# Binder variants against a YhcH/YjgK/YiaL family protein

The target is a YhcH/YjgK/YiaL family protein from Trichococcus.

Target sequence: MIIDTLANMKFYKGLNGQLYKGLAFFRETDVASLPVGRYEIDGDAVFALVQEYETHLPEECHWEAHYTYTDIQYVVEGSETTEWNTLDGVVKTEDRPEDDVYFFDAEGDHFVLHAGQFAVFTPQDAHRPGVAVDGSVPIKKVVVKVAI

Starting minibinder sequence: RAYITAERYRAAAAEVERRALAERPDAVPAPPGSLLPTPLSPNALYFSYFMIDDDGQRWRARFIAEFDEDGFTLEELDVRPLN

Predicted complex (target, then binder):
């Protein structure tokens, strides 16, 4: 798991080239002006989903992990609490491998993503995004999916 | 292909809302916000939709939207009460 501001993206250039294409997308594109929808960065290997929603109570959000794609979750407007843990002791409550997702009950650490910040969740990262910080607020978020 | 356009995203979200409320005609959308999307594969989205009924029971409806060149299809997963 990584959490940082977009201004620090250069420190991740040597980590993985496909992941860095995703970070570069946020800098090179006026994502605040993009409508909701999918945008290709490198076909299905690296793509963005622009999302708009309102943050929710923790019990309304779900703990999830992915099998194949790494997430770069970038907040454009608003803020949300994201919860995180390792996969140790996870027991799947629902498994949808055809959709690259599974769900479970968990507990973990939390942090707030503010506008201009991103988090990286690999297939080894349990996460629960979308949690309200201090009451429900609108959020614009971009999730880049990277097949590593 | 990038089949999840803004128009199709909004149409899928609207259809999720319509089908969820039809499943619980005595419920209303539950503030704060009723829709929570999760990106899945390149052309699929997971949607949760939240409602509250006259007794104060909260409900969650869940769907998978799959997008292709012709539009989208929705798979309803369930509509269940939240504890």

All structures and binding effects described here are predicted by computation, and none has been measured.

## The binder's sheet, facing target His62 and Arg96

What does Ser48Asn do on the binder's third strand, where the serine hydrogen-bonds to target His62?

The edit is predicted to be deleterious, so the starting design remains the incumbent, the best design so far. The variant has no reliable bound pose. Asparagine can also form hydrogen bonds, but its longer side chain may not fit the spacing that serine does.

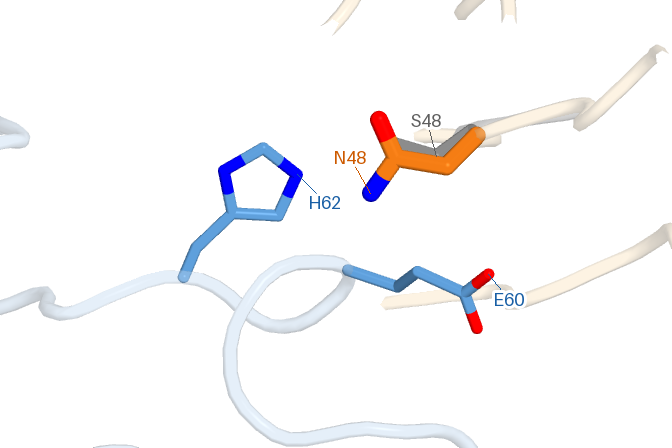
Binder Ser48Asn near target Glu60 and His62, with the old side chain gray, the new one orange and target residues blue. Throughout, dashed lines are the polar contacts of just the one model drawn; the description keeps to bonds found in a majority of the models.

Binder Tyr46, on the same strand, rests against target His62 and Phe103. How does Tyr46Leu fare?

This variant is expected to be a much weaker binder. It cannot be placed on the target with confidence, which suggests that the starting design depends on the broad contact of the tyrosine ring.

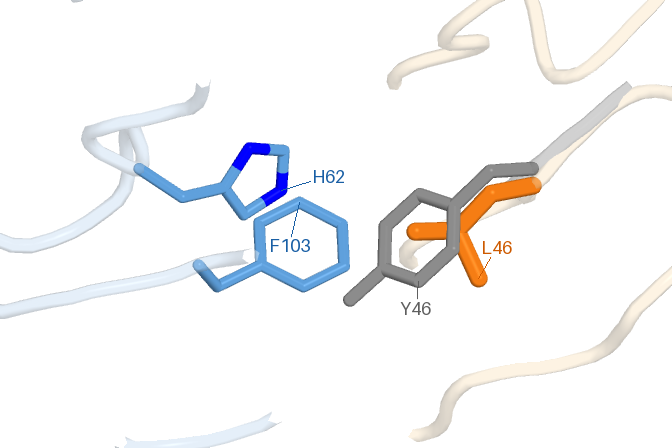
Binder Tyr46Leu, overlaid on the incumbent's pose, with target His62 and Phe103.

What if Tyr46His offers target His62 and Phe103 a different ring?

Predicted binding is weaker than the incumbent's, though the drop is smaller than with leucine. Again no dependable pose emerges. The smaller, more polar histidine ring may replace only part of the tyrosine's packing.

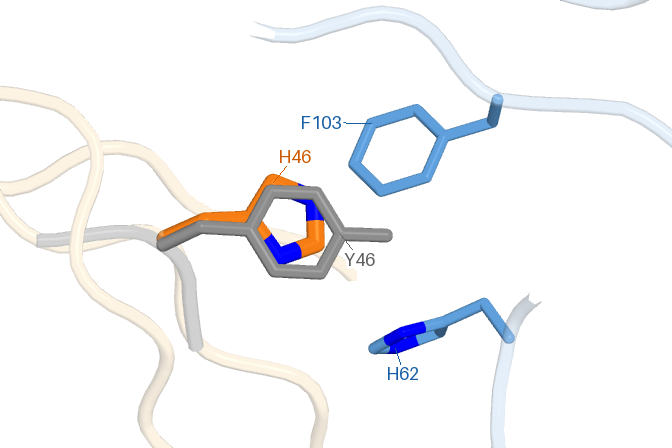
Binder Tyr46His, overlaid on the incumbent's pose, with target His62 and Phe103.

On the fourth strand, binder Ile64 lies against target Arg96. What follows from Ile64Tyr?

The edit is predicted to be neutral and is not kept. The tyrosine touches and hydrogen-bonds to target Asp99, while binder Tyr46 picks up Arg96. Contacts with target Glu40, Gln51 and Lys145 are lost elsewhere, so gains and losses may cancel.

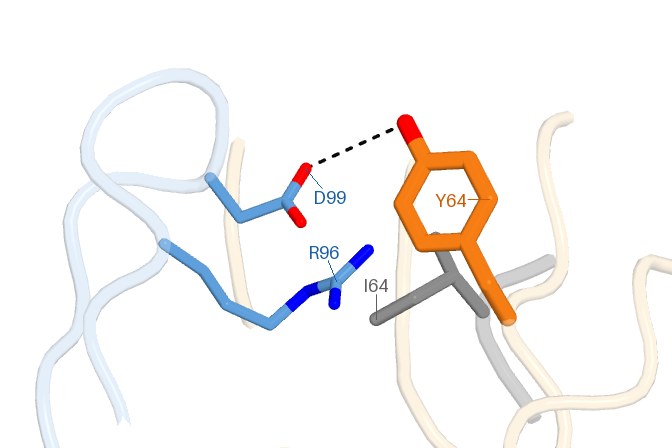
Binder Ile64Tyr with target Arg96 and Asp99.

What happens when Arg62Tyr replaces the binder's fourth-strand arginine that forms a salt bridge with target Glu94?

A much weaker binder is expected, with no trustworthy pose. Tyrosine has no positive charge to pair with the glutamate, making loss of the salt bridge a plausible cause.

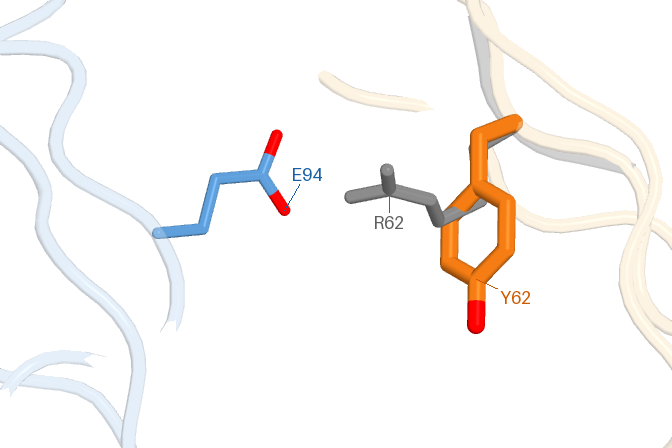
Binder Arg62Tyr, overlaid on the incumbent's pose, with target Glu94.

## The target surface from Val36 to Gln51

Tyr9, in the binder's first helix, leans on target Val36. How does Tyr9His compare?

Predicted binding is essentially unchanged, and the incumbent stays. Histidine keeps the Val36 contact, and binder Ile64 gains one with target Asp99. A smaller flat ring seems sufficient to cover the valine.

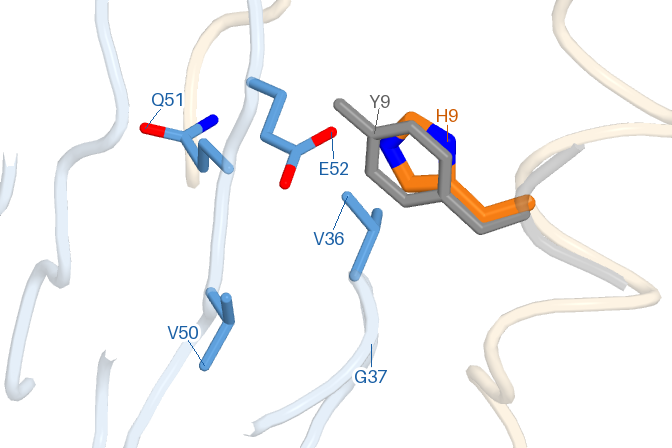
Binder Tyr9His with target Val36, Gly37 and Val50 to Glu52.

And what of Tyr9Asn, which exchanges that ring beside target Val36 for a short amide?

It is predicted to be strongly deleterious. The variant's placement is uncertain, but asparagine probably offers too little nonpolar surface to do the work of either ring.

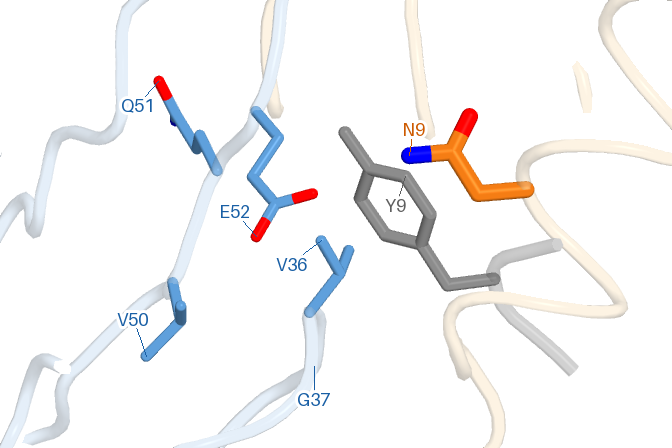
Binder Tyr9Asn with target Val36, Gly37 and Val50 to Glu52.

Binder Leu45, on the third strand, meets target Leu49. What does Leu45Phe change?

The variant is expected to bind about as well as the incumbent and is set aside. Phenylalanine contacts target Leu49 and Gln51, while binder Pro39 loses target Lys145. The site appears to accept a larger hydrophobic group without rewarding it.

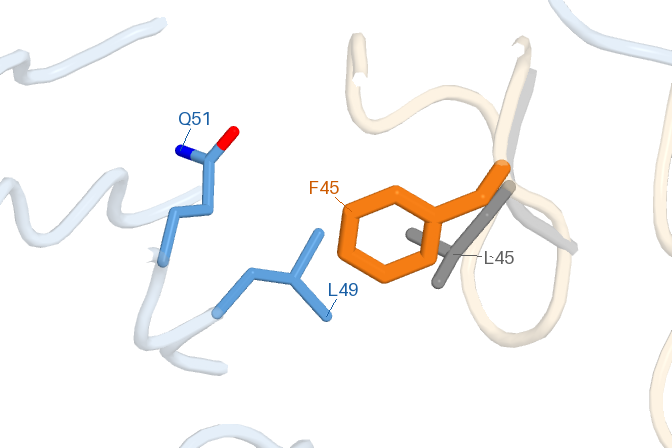
Binder Leu45Phe with target Leu49 and Gln51.

Pro42, in a binder loop, nestles against target Asp44, Phe47 and Tyr69, and its backbone hydrogen-bonds to target Arg38. What is the effect of Pro42Arg?

Predicted binding falls sharply, and no convincing pose is found. Although arginine could in principle pair with Asp44, it probably sacrifices the compact fit and loop rigidity that proline supplies.

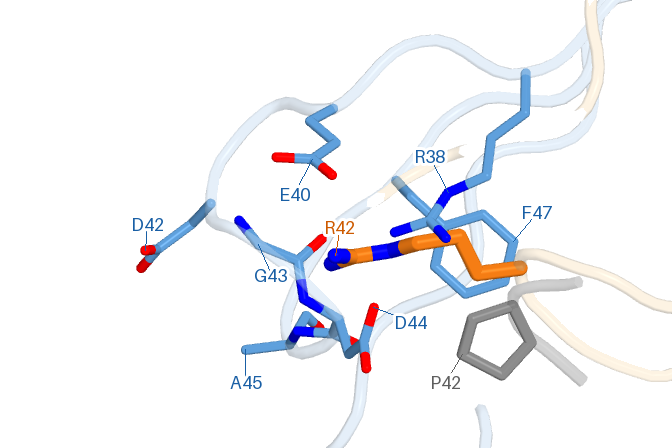
Binder Pro42Arg, overlaid on the incumbent's pose, with target residues including Arg38, Asp44 and Phe47.

## Around target Glu94, Asp99 and Val36

Glu66, on the binder's fourth strand, sits close to the similarly negative target Asp99. What comes of Glu66Arg?

The edit is predicted to be strongly beneficial, and this variant becomes the incumbent. The arginine forms a salt bridge with Asp99, although it also lies near the positive target Arg96. The gain could reflect the new attraction, relief of the old repulsion, or both.

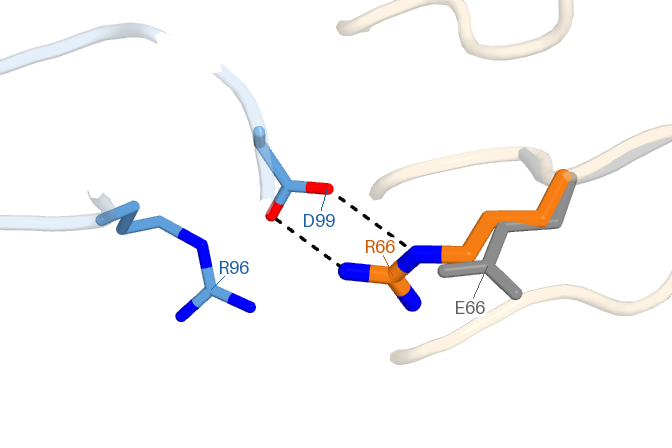
Binder Glu66Arg with target Arg96 and Asp99.

With binder Arg66 in place, how does Tyr9Gln do at the helix position that covers target Val36?

It is expected to give a much weaker binder. Glutamine still touches Val36, so the contacts alone do not explain the drop. Together with the histidine and asparagine variants, it suggests a preference for an aromatic ring here.

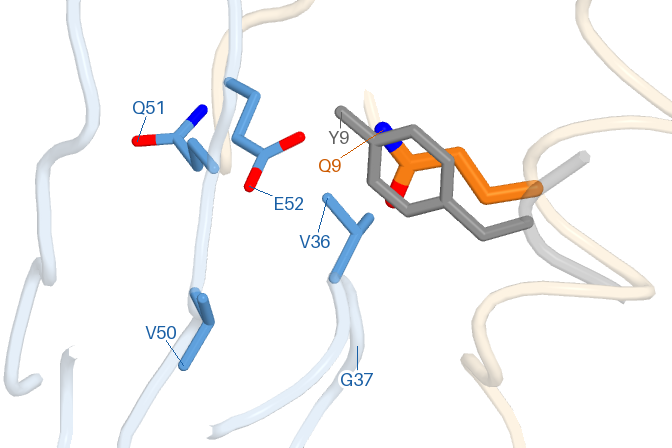
Binder Tyr9Gln with target Val36, Gly37 and Val50 to Glu52.

What does Arg62Pro do at the binder position that pairs with target Glu94?

The predicted effect is strongly deleterious. Proline makes no lasting target contact, and packing against target Glu40, Leu49 and Lys145 is reduced elsewhere. Like tyrosine, it removes the positive charge, and its lack of a backbone amide hydrogen may also disturb the sheet.

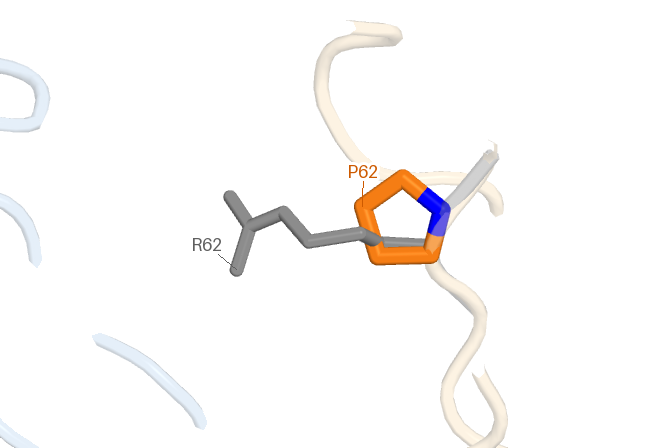
Binder Arg62Pro, with the incumbent overlaid on the variant's pose.

Binder Arg66 pairs with target Asp99 and lies near target Arg96. What happens with Arg66Gly?

The edit is predicted to be neutral, so arginine stays. Glycine has no stable target contact, binder Ile64 loses Arg96, and binder Ala6 gains a backbone hydrogen bond to target Val36. Since the salt bridge seems dispensable, Glu66Arg probably helps mainly by removing a repelling negative charge.

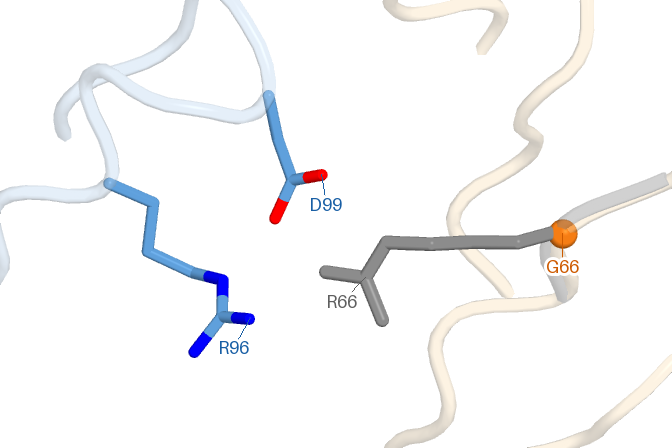
Binder Arg66Gly with target Arg96 and Asp99.

## The binder's second and third strands and N-terminal loop

Leu35, on the binder's second strand, only grazes target Tyr53 and His56. How does Leu35Pro turn out?

This variant is expected to be a far weaker binder. The proline contacts target Glu98, but binder Gly33 loses its backbone hydrogen bonds to target Glu54 and His56, and binder Ala2 loses target Arg38. Proline may bend the backbone enough to displace neighboring contacts.

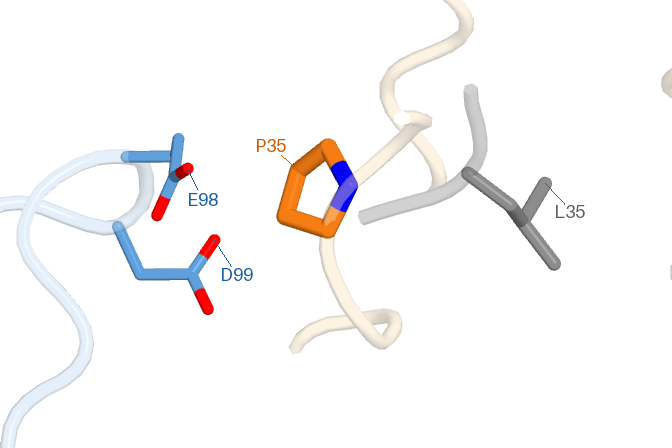
Binder Leu35Pro near target Glu98 and Asp99, with the incumbent overlaid on the variant's pose.

In the incumbent, Tyr46 hydrogen-bonds to target His62 and lies against both it and target Phe103. What about Tyr46Arg?

The edit is predicted to be highly deleterious and leaves the bound pose unresolved. A flexible, charged side chain is probably a poor partner for the nonpolar ring of Phe103.

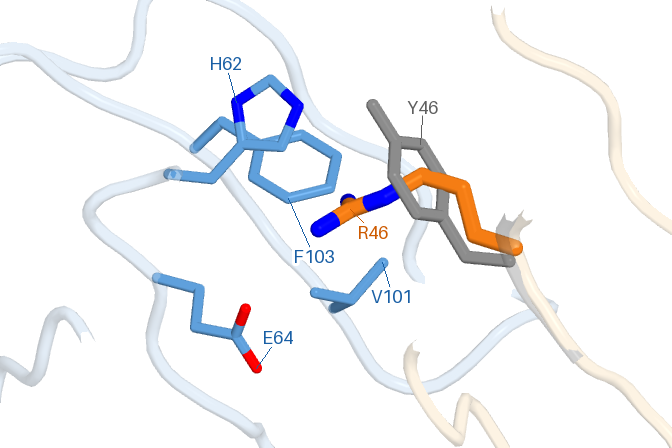
Binder Tyr46Arg, overlaid on the incumbent's pose, with target His62, Glu64, Val101 and Phe103.

Thr5, in the binder's N-terminal loop, just brushes target Val36. What does Thr5Gly bring?

A weaker binder is expected. Glycine still brushes Val36, but binder Arg1 and Ala2 lose backbone hydrogen bonds to target Arg38 and Glu40, respectively, and binder Ile4 leaves target Leu49. Added flexibility may loosen the whole segment.

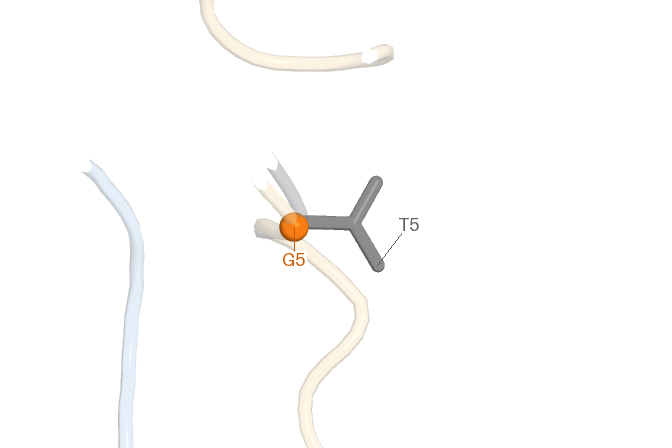
Close-up of the binder edit Thr5Gly.

How does Tyr46Leu fare in a binder carrying Arg66, where the tyrosine contacts target His62 and Phe103?

Here it is predicted to be beneficial, and the variant becomes the incumbent. Leucine keeps Phe103 and gives up His62. Binder Ser41 and Ala6 gain backbone hydrogen bonds to target Asp99 and Val36, respectively, and binder Ile4 meets target Gly37, while some packing against target Leu49 and Lys145 goes.

The same edit is predicted to be strongly deleterious in the starting design, which differs only at position 66. With the repulsion near Asp99 gone, the smaller side chain may let the binder settle into a better fit.

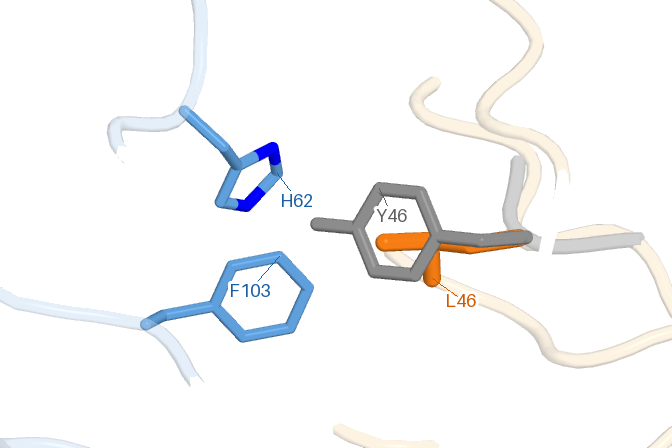
Binder Tyr46Leu with target His62 and Phe103.

Binder Leu45 now makes only glancing contact with target Leu49. What does Leu45Phe do in this setting?

The predicted effect is neutral, and the edit is not carried forward. Phenylalanine reaches target Leu49 and Gln51, and other binder residues gain contacts with target Arg38, Cys61 and Tyr69. However, binder Ser41 loses its packing against target Asp99, as does binder Pro42 against target Asp44 and Tyr69. Extra bulk again seems to trade one contact for another.

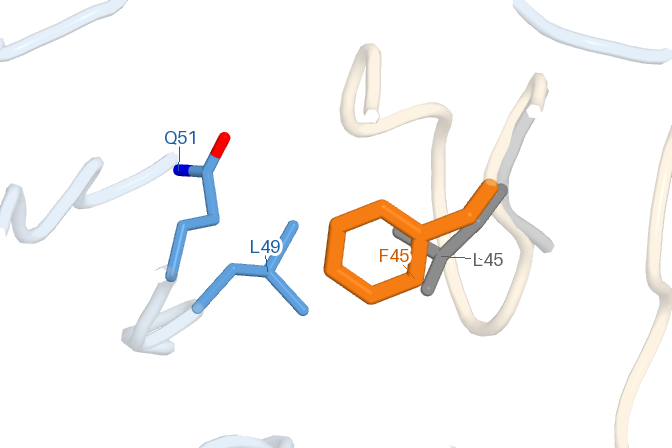
Binder Leu45Phe with target Leu49 and Gln51.

## The whole interface

The best design carries Tyr46Leu + Glu66Arg and is expected to be a much stronger binder than the starting design.

Final sequence: RAYITAERYRAAAAEVERRALAERPDAVPAPPGSLLPTPLSPNALLFSYFMIDDDGQRWRARFIARFDEDGFTLEELDVRPLN

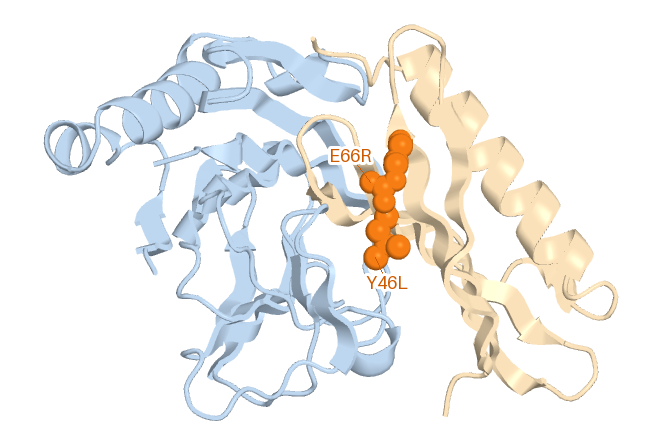
The final complex, with the target pale blue, the binder pale orange and the side chains from Tyr46Leu + Glu66Arg as orange spheres.

What does this target want from a binder?

The predictions favor a sheet that respects the target's acidic residues. That means arginine at binder position 62, opposite target Glu94, and no negative charge at binder position 66, opposite target Asp99, where arginine and glycine do about equally well.

They also favor an aromatic ring at binder position 9 against target Val36, proline at 42 against target Phe47 and Tyr69, and serine over asparagine at 48. Binder position 46 does best with a hydrophobic side chain against target Phe103: tyrosine when the binder carries Glu66, leucine when it carries Arg66. In the modelled complex, binder Leu36, Pro37, Pro39 and Leu40 supply further packing, and binder Arg58 and Glu75 pair with target Glu60 and Arg96, though no variant tests these positions.

The binder edits to avoid, on these predictions, are proline at strand positions 35 and 62, glycine at 5, amides at 9 and arginine at 42 or 46. Larger aromatic side chains at 45 and 64 are tolerated but bring no predicted gain.